Student: The target is a DUF551 domain-containing protein from Lachnospiraceae.

Target sequence: MNILEKILEEIEERKKAYHMYSKEVDMIAMLDIRQRMRELNCVEKIIRSHMDEVKNDDWIPVEERLPEEDERYKGRKVIDVLVTTAKGKATKVQRQSHNGYWWWGRIYGEPTAWQPLPEPYIKNPK

Starting nanobody sequence: QVQLQESGGGLVQAGGSLRLSCAASGSTSGILRTGWYRQAPGKQRELLASIFIDGSTNYADSVKDRFTISRDNAKNTVYLQINSLKPEDTAVYYCNSIVLLSPYSNAEYWGQGTQVTVSS

The predicted pose of the binder on its target:
Amino acid sequence: MNILEKILEEIEERKKAYHMYSKEVDMIAMLDIRQRMRELNCVEKIIRSHMDEVKNDDWIPVEERLPEEDERYKGRKVIDVLVTTAKGKATKVQRQSHNGYWWWGRIYGEPTAWQPLPEPYIKNPK
Amino acid sequence: QVQLQESGGGLVQAGGSLRLSCAASGSTSGILRTGWYRQAPGKQRELLASIFIDGSTNYADSVKDRFTISRDNAKNTVYLQINSLKPEDTAVYYCNSIVLLSPYSNAEYWGQGTQVTVSS
């Protein structure tokens, strides 16, 4: 379970507790509990809107799509990407080609997923 | 698994010729590319020539007038004919094969190398 899913589970447990408590209190306390639950629902919605930004979603499994099949590299003969291997380490690897044949250059281990290289660091962006 | 064994090296006088052999054994049906490299003492290993599964070839500009890569499929052997040898061609010569394991994966295998020494 990733950290966002764990946080959502804890929010749900707190909402459940407030709901049970609201059945045992007077009207003023019940209204306060309703406001607290509304705030928790808002936080939950914010968290869910960002869950597609989880790091693993940046990786493309090799069974889903190879770099040469990705539109961003159309027409390329050599493609530089990050690759994870069976050992789980990320390294820069070159996807190479000749006459429509493609292979991974200098790879150590079975590739599992790839992603584009990150944009270079700009020390003093303007 | 693919095993590569080079042979045909030796001592030769300048202007002479050698034919290097790269014999492949094991699971050879997936070989996509076989290349010849050389490495002189203190220098980086350099690619000289490649032959691909479709029979097409590539050569480094420095050797393309003197070296010829070829293949005998019946013997699972790739040859490098090296002509008009110069002392600068002295190096250990290696063959290398890229083998497709699946649509997503490949392996790279190297031979142990064969020494070529060109005397003046």

Tutor: Every structure and every verdict on binding here comes from computation, not from experiment.

Student: What do L32I and D54I do to the nanobody?

Tutor: Together they are predicted to be very harmful. In the starting binder, Leu32 in CDR1 rests against target Tyr101 and Trp103, while Asp54 in CDR2 touches Tyr101 and hydrogen-bonds to target Asn99. Isoleucine branches closer to the backbone than leucine and cannot make aspartate's bond. No reliable pose emerges, and either change could be responsible. The starting design remains our reference.

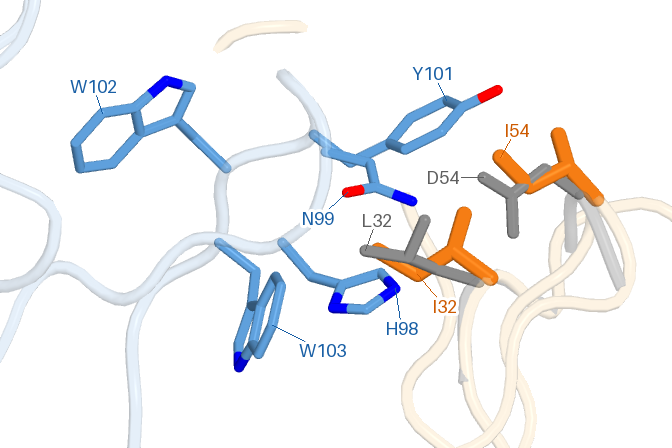
D54I and L32I laid onto the earlier pose, with old side chains gray, new ones orange, and target residues, including Asn99, Tyr101 and Trp103, blue. Each close-up shows one of several predicted models, with close polar atoms joined by dashes; the description keeps to bonds found in a majority of the models.

Student: How about S105W, in CDR3?

Tutor: This change is predicted to be helpful, and the variant becomes the reference. Binder Ser105 touches only target Pro111. Tryptophan spreads across the target loop of Gly109, Glu110 and Pro111 and hydrogen-bonds to the Gly109 backbone. Its broad ring and its NH donor probably both suit this loop.

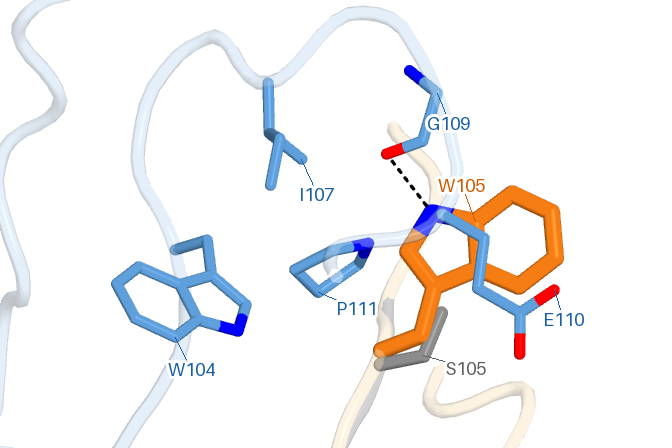
S105W beside target Gly109, Glu110 and Pro111.

Student: And N58D, in CDR2?

Tutor: The prediction is that it is strongly harmful. Binder Asn58 only grazes target His98. With aspartate the pose shifts, and the new residue forms a salt bridge with target Arg34 and a hydrogen bond to target Gln35. The added charge may favor a competing placement, so a new salt bridge need not mean progress.

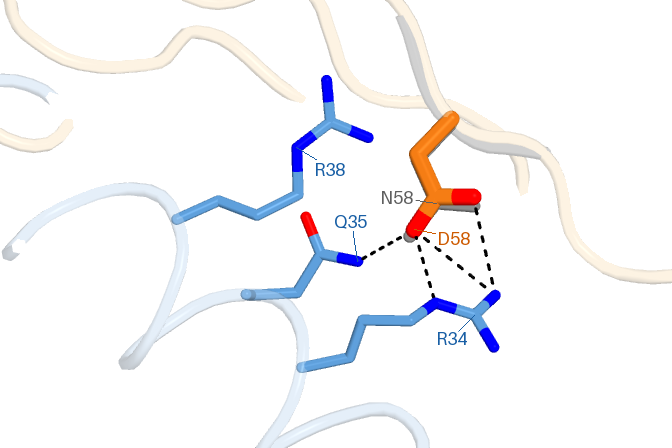
N58D near target Arg34, Gln35 and Arg38, with the old binder laid onto the new pose.

Student: What happens with L32G, L100P, P103S and Y104V together?

Tutor: That set is predicted to be very harmful, and gives no dependable pose. In the reference, binder Tyr104 lies against target Val62, Glu63 and Leu66, and its backbone bonds to target Trp104. Binder Leu100 and Pro103 merely brush target Trp102 and Leu66, respectively. Shrinking Leu32 and Tyr104 plausibly costs packing, and moving a proline could reshape CDR3, but these effects cannot be separated.

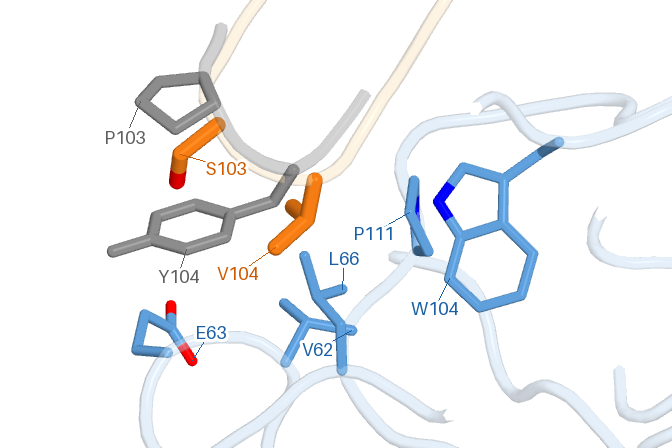
Y104V and P103S on the earlier pose, near target Val62, Glu63 and Leu66.

Student: What about a different aromatic ring, W105Y?

Tutor: Tyrosine is predicted to be highly harmful here. It still covers target Gly109, Glu110 and Pro111, but the hydrogen bond to the Gly109 backbone disappears. This suggests that an aromatic ring is not enough: tyrosine's hydroxyl sits in a different place from tryptophan's NH.

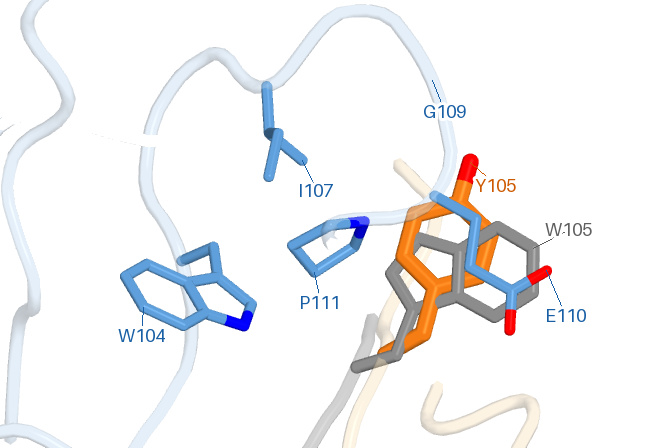
W105Y by target Gly109, Glu110 and Pro111, with the old binder laid onto the new pose.

Student: How do D54F and I98L fare?

Tutor: They are predicted to be very harmful as a pair. In the reference, binder Asp54 meets target Tyr101, and binder Ile98 in CDR3 meets target Trp103. A bulky ring or altered branching might disturb that fit, but there is no trustworthy pose to show how.

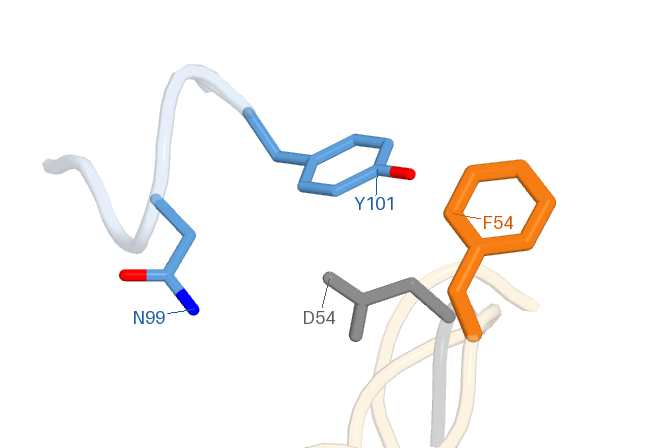
D54F on the earlier pose, beside target Asn99 and Tyr101.

Student: And G30N with L100I?

Tutor: This pair is predicted to be helpful, and both changes join Trp105 in the reference. Binder position 30 in CDR1 has no lasting target contact before or after, and position 100 in CDR3 still only skims target Trp102. Elsewhere, binder Asn58 gains a hydrogen bond to target His98. The changed residues' own contacts do not explain the gain, which may come through loop shape.

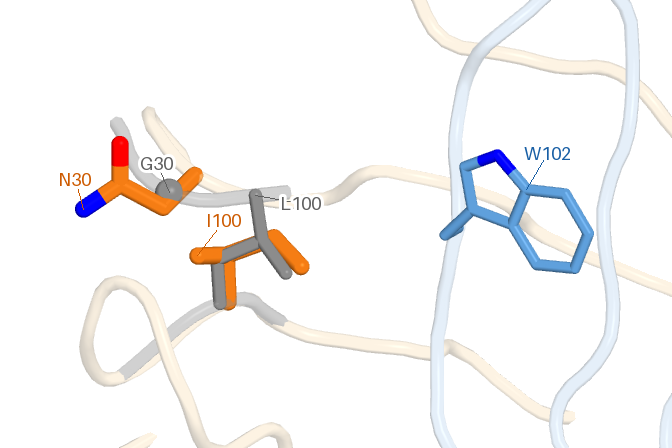
L100I and G30N, with target Trp102.

Student: What comes of D54S, N58G, I100F and N106Y?

Tutor: The combination is predicted to be severely harmful, with no convincing pose. Binder Asn106 in CDR3 normally nestles against target Trp103 and Trp104 and bonds to the Trp104 backbone, where tyrosine may be too large. Glycine also removes the side chain at 58, which bonds to target His98, and the other changes alter residues facing target Tyr101 and Trp102. No single change can be blamed.

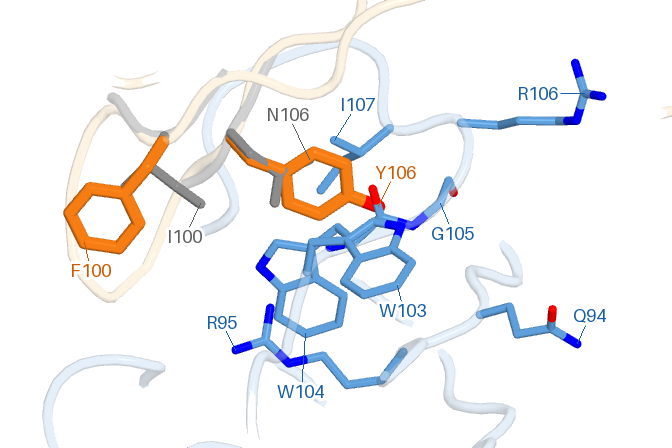
N106Y and I100F on the earlier pose, around target Arg95, Trp103 and Trp104.

Student: What if N58D comes with I100L?

Tutor: This variant is predicted to be very harmful. The nanobody adopts a different pose, in which Asp58 trades the bond to target His98 for salt bridges with target Arg34 and Arg38 and a hydrogen bond to Gln35. Binder residue 100 moves from target Trp102 to Val43. Again, the basic patch seems to draw the aspartate away.

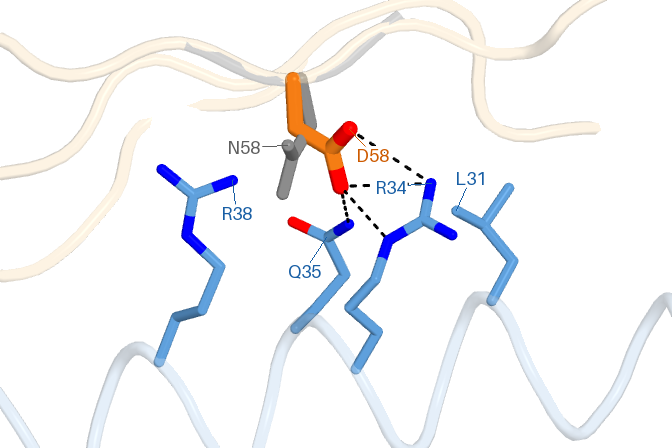
N58D among target Arg34, Gln35 and Arg38, with the old binder laid onto the new pose.

Student: And S50A, N58D, A107E and E108I together?

Tutor: These are predicted to be helpful, and all four enter the reference. This time binder Asp58 keeps the hydrogen bond to target His98 and also presses against it. Binder Ala50 lightly touches His98, where serine had no stable contact. In CDR3, Glu108 only brushed target Arg106, whereas Ile108 sits on target Gly105; position 107 makes no steady contact either way.

Nearby, binder Phe52 leaves target Trp103 for Asn99 and Tyr101, binder Asp54 gains a hydrogen bond to Tyr101, and binder Ser56 loses its bond to His98. Aspartate at 58 apparently depends on its companions, though none can be given the credit alone.

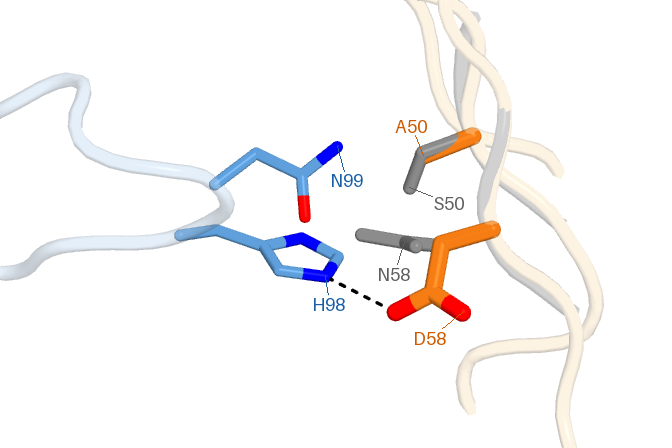
N58D and S50A near target His98 and Asn99, with the old binder laid onto the new pose.

Student: What does A50R do?

Tutor: Arginine there is predicted to be strongly harmful. Despite its length, it makes only glancing contact with target His98 and Trp103. Binder Phe52 returns to Trp103, giving up target Asn99 and Tyr101, and binder Arg33 loses its packing against Trp103. A large, charged residue at 50 probably crowds its neighbors.

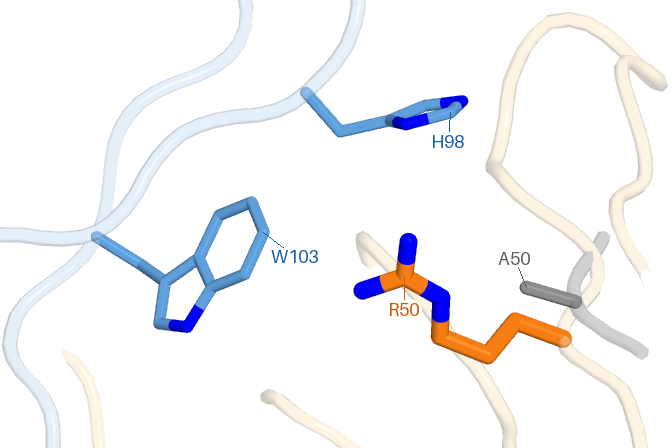
A50R beside target His98 and Trp103.

Student: How about L32H?

Tutor: On its own, this is predicted to be very harmful. Binder Leu32 spans target Tyr101 and Trp103, while histidine keeps only Tyr101. Binder Phe52 again shifts to Trp103, and Asp54 loses its bond to Tyr101. New hydrogen bonds from binder Ser56 to target His98 and from the binder Pro103 backbone to target Arg95 do not compensate. The two target rings seem to prefer leucine's nonpolar surface and shape.

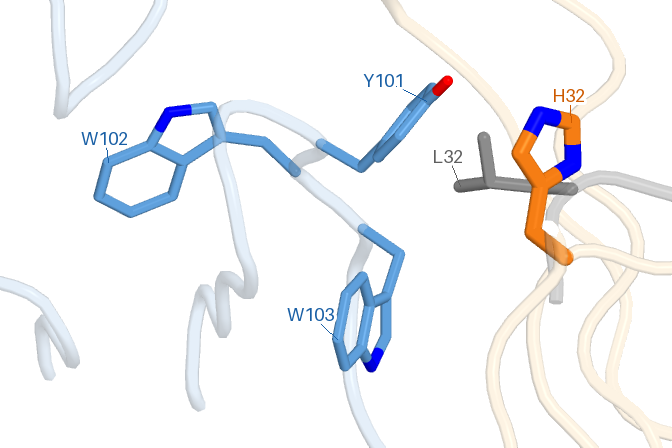
L32H next to target Tyr101, Trp102 and Trp103.

Student: And R33Q with Y104H?

Tutor: They are predicted to be harmful, though less so than the previous change. Binder Arg33 in CDR1 lies against target Trp103, which glutamine hardly reaches. Binder His104 retains tyrosine's contacts with target Val62, Glu63 and Leu66 and the backbone bond to Trp104. Losing arginine against an aromatic ring is a plausible cause, but the smaller ring at 104 could matter too.

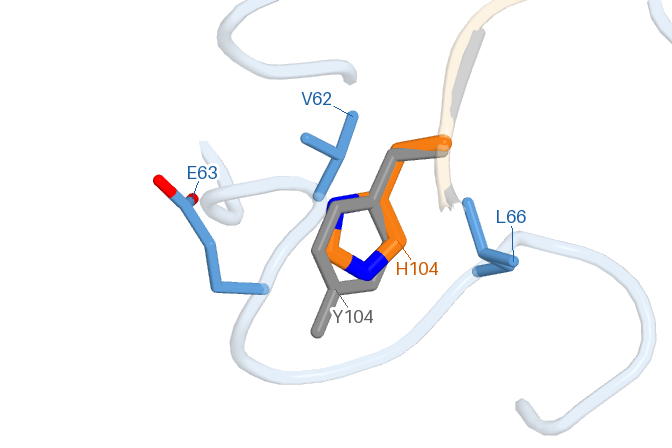
Y104H beside target Val62, Glu63 and Leu66.

Student: What about N106L and I108T?

Tutor: This pairing is predicted to be highly harmful and yields no reliable pose. Leucine is close to binder Asn106 in size, but its side chain cannot bond to the target Trp104 backbone. Threonine at 108 offers less nonpolar surface to target Gly105. Either loss might contribute.

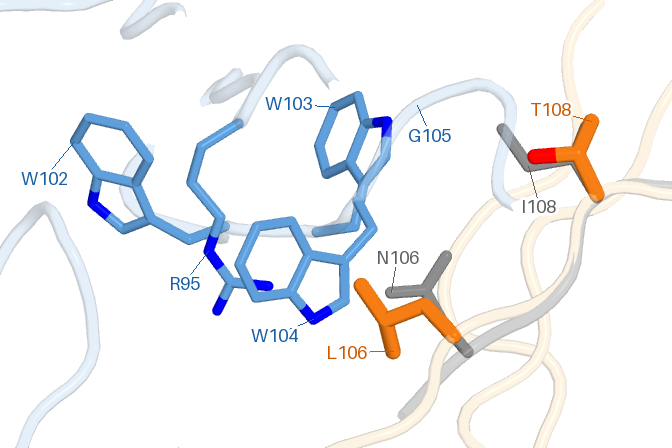
N106L and I108T on the earlier pose, near target Trp103, Trp104 and Gly105.

Student: How do D54L and W105H turn out?

Tutor: They are predicted to be very harmful, again without a dependable pose. Leucine cannot reproduce binder Asp54's hydrogen bond to target Tyr101. Histidine has a ring NH, but may be too small to reach the target Gly109 backbone while covering that loop. Their separate effects are unknown.

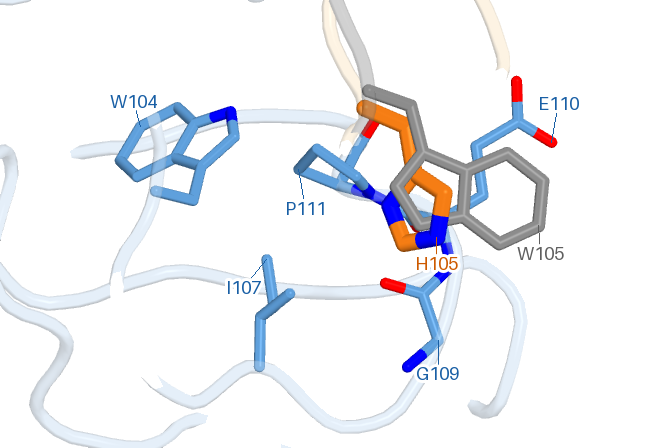
W105H on the earlier pose, by target Gly109, Glu110 and Pro111.

Student: Which design comes out best?

Tutor: The reference carrying G30N, S50A, N58D, L100I, S105W, A107E and E108I. It is predicted to be far better than the start, with a confidently modelled interface.

Final sequence: QVQLQESGGGLVQAGGSLRLSCAASGSTSNILRTGWYRQAPGKQRELLAAIFIDGSTDYADSVKDRFTISRDNAKNTVYLQINSLKPEDTAVYYCNSIVILSPYWNEIYWGQGTQVTVSS

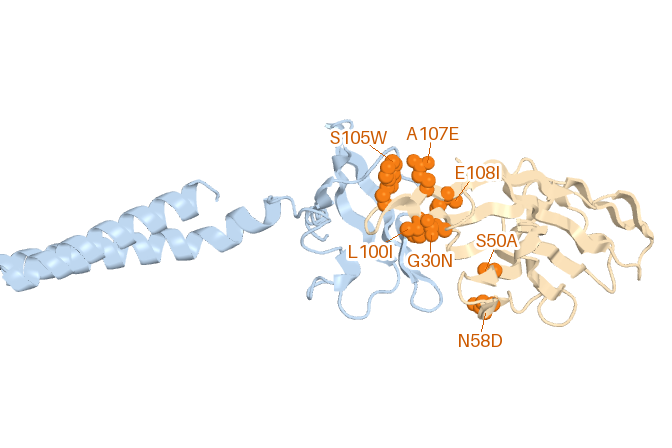
The final complex, with the target pale blue, the binder pale orange and side chains that differ from the start as orange spheres.

Student: So what does this target want from a binder?

Tutor: The predictions favor covering target Tyr101 and Trp103 with the binder's nonpolar Leu32, Phe52, Ile53 and Ile98, along with the long side chain of Arg33. Beside these, short polar binder residues supply hydrogen bonds: Asp54 to target Tyr101, Ser56 to Asn99 and Asp58 to His98. In CDR3, they favor Trp105 on the target's Gly109 loop, Asn106 bonded to the target Trp104 backbone, Tyr104 against target Val62, Glu63 and Leu66, and Ile108 on target Gly105.

Single changes argue against histidine at binder position 32, arginine at 50 and tyrosine at 105. Aspartate at 58 is favored only alongside the changes at 50, 107 and 108; otherwise it ends up at target Arg34. Replacing binder Asp54, Tyr104 or Asn106 also looks risky, although those predictions come only from combined changes.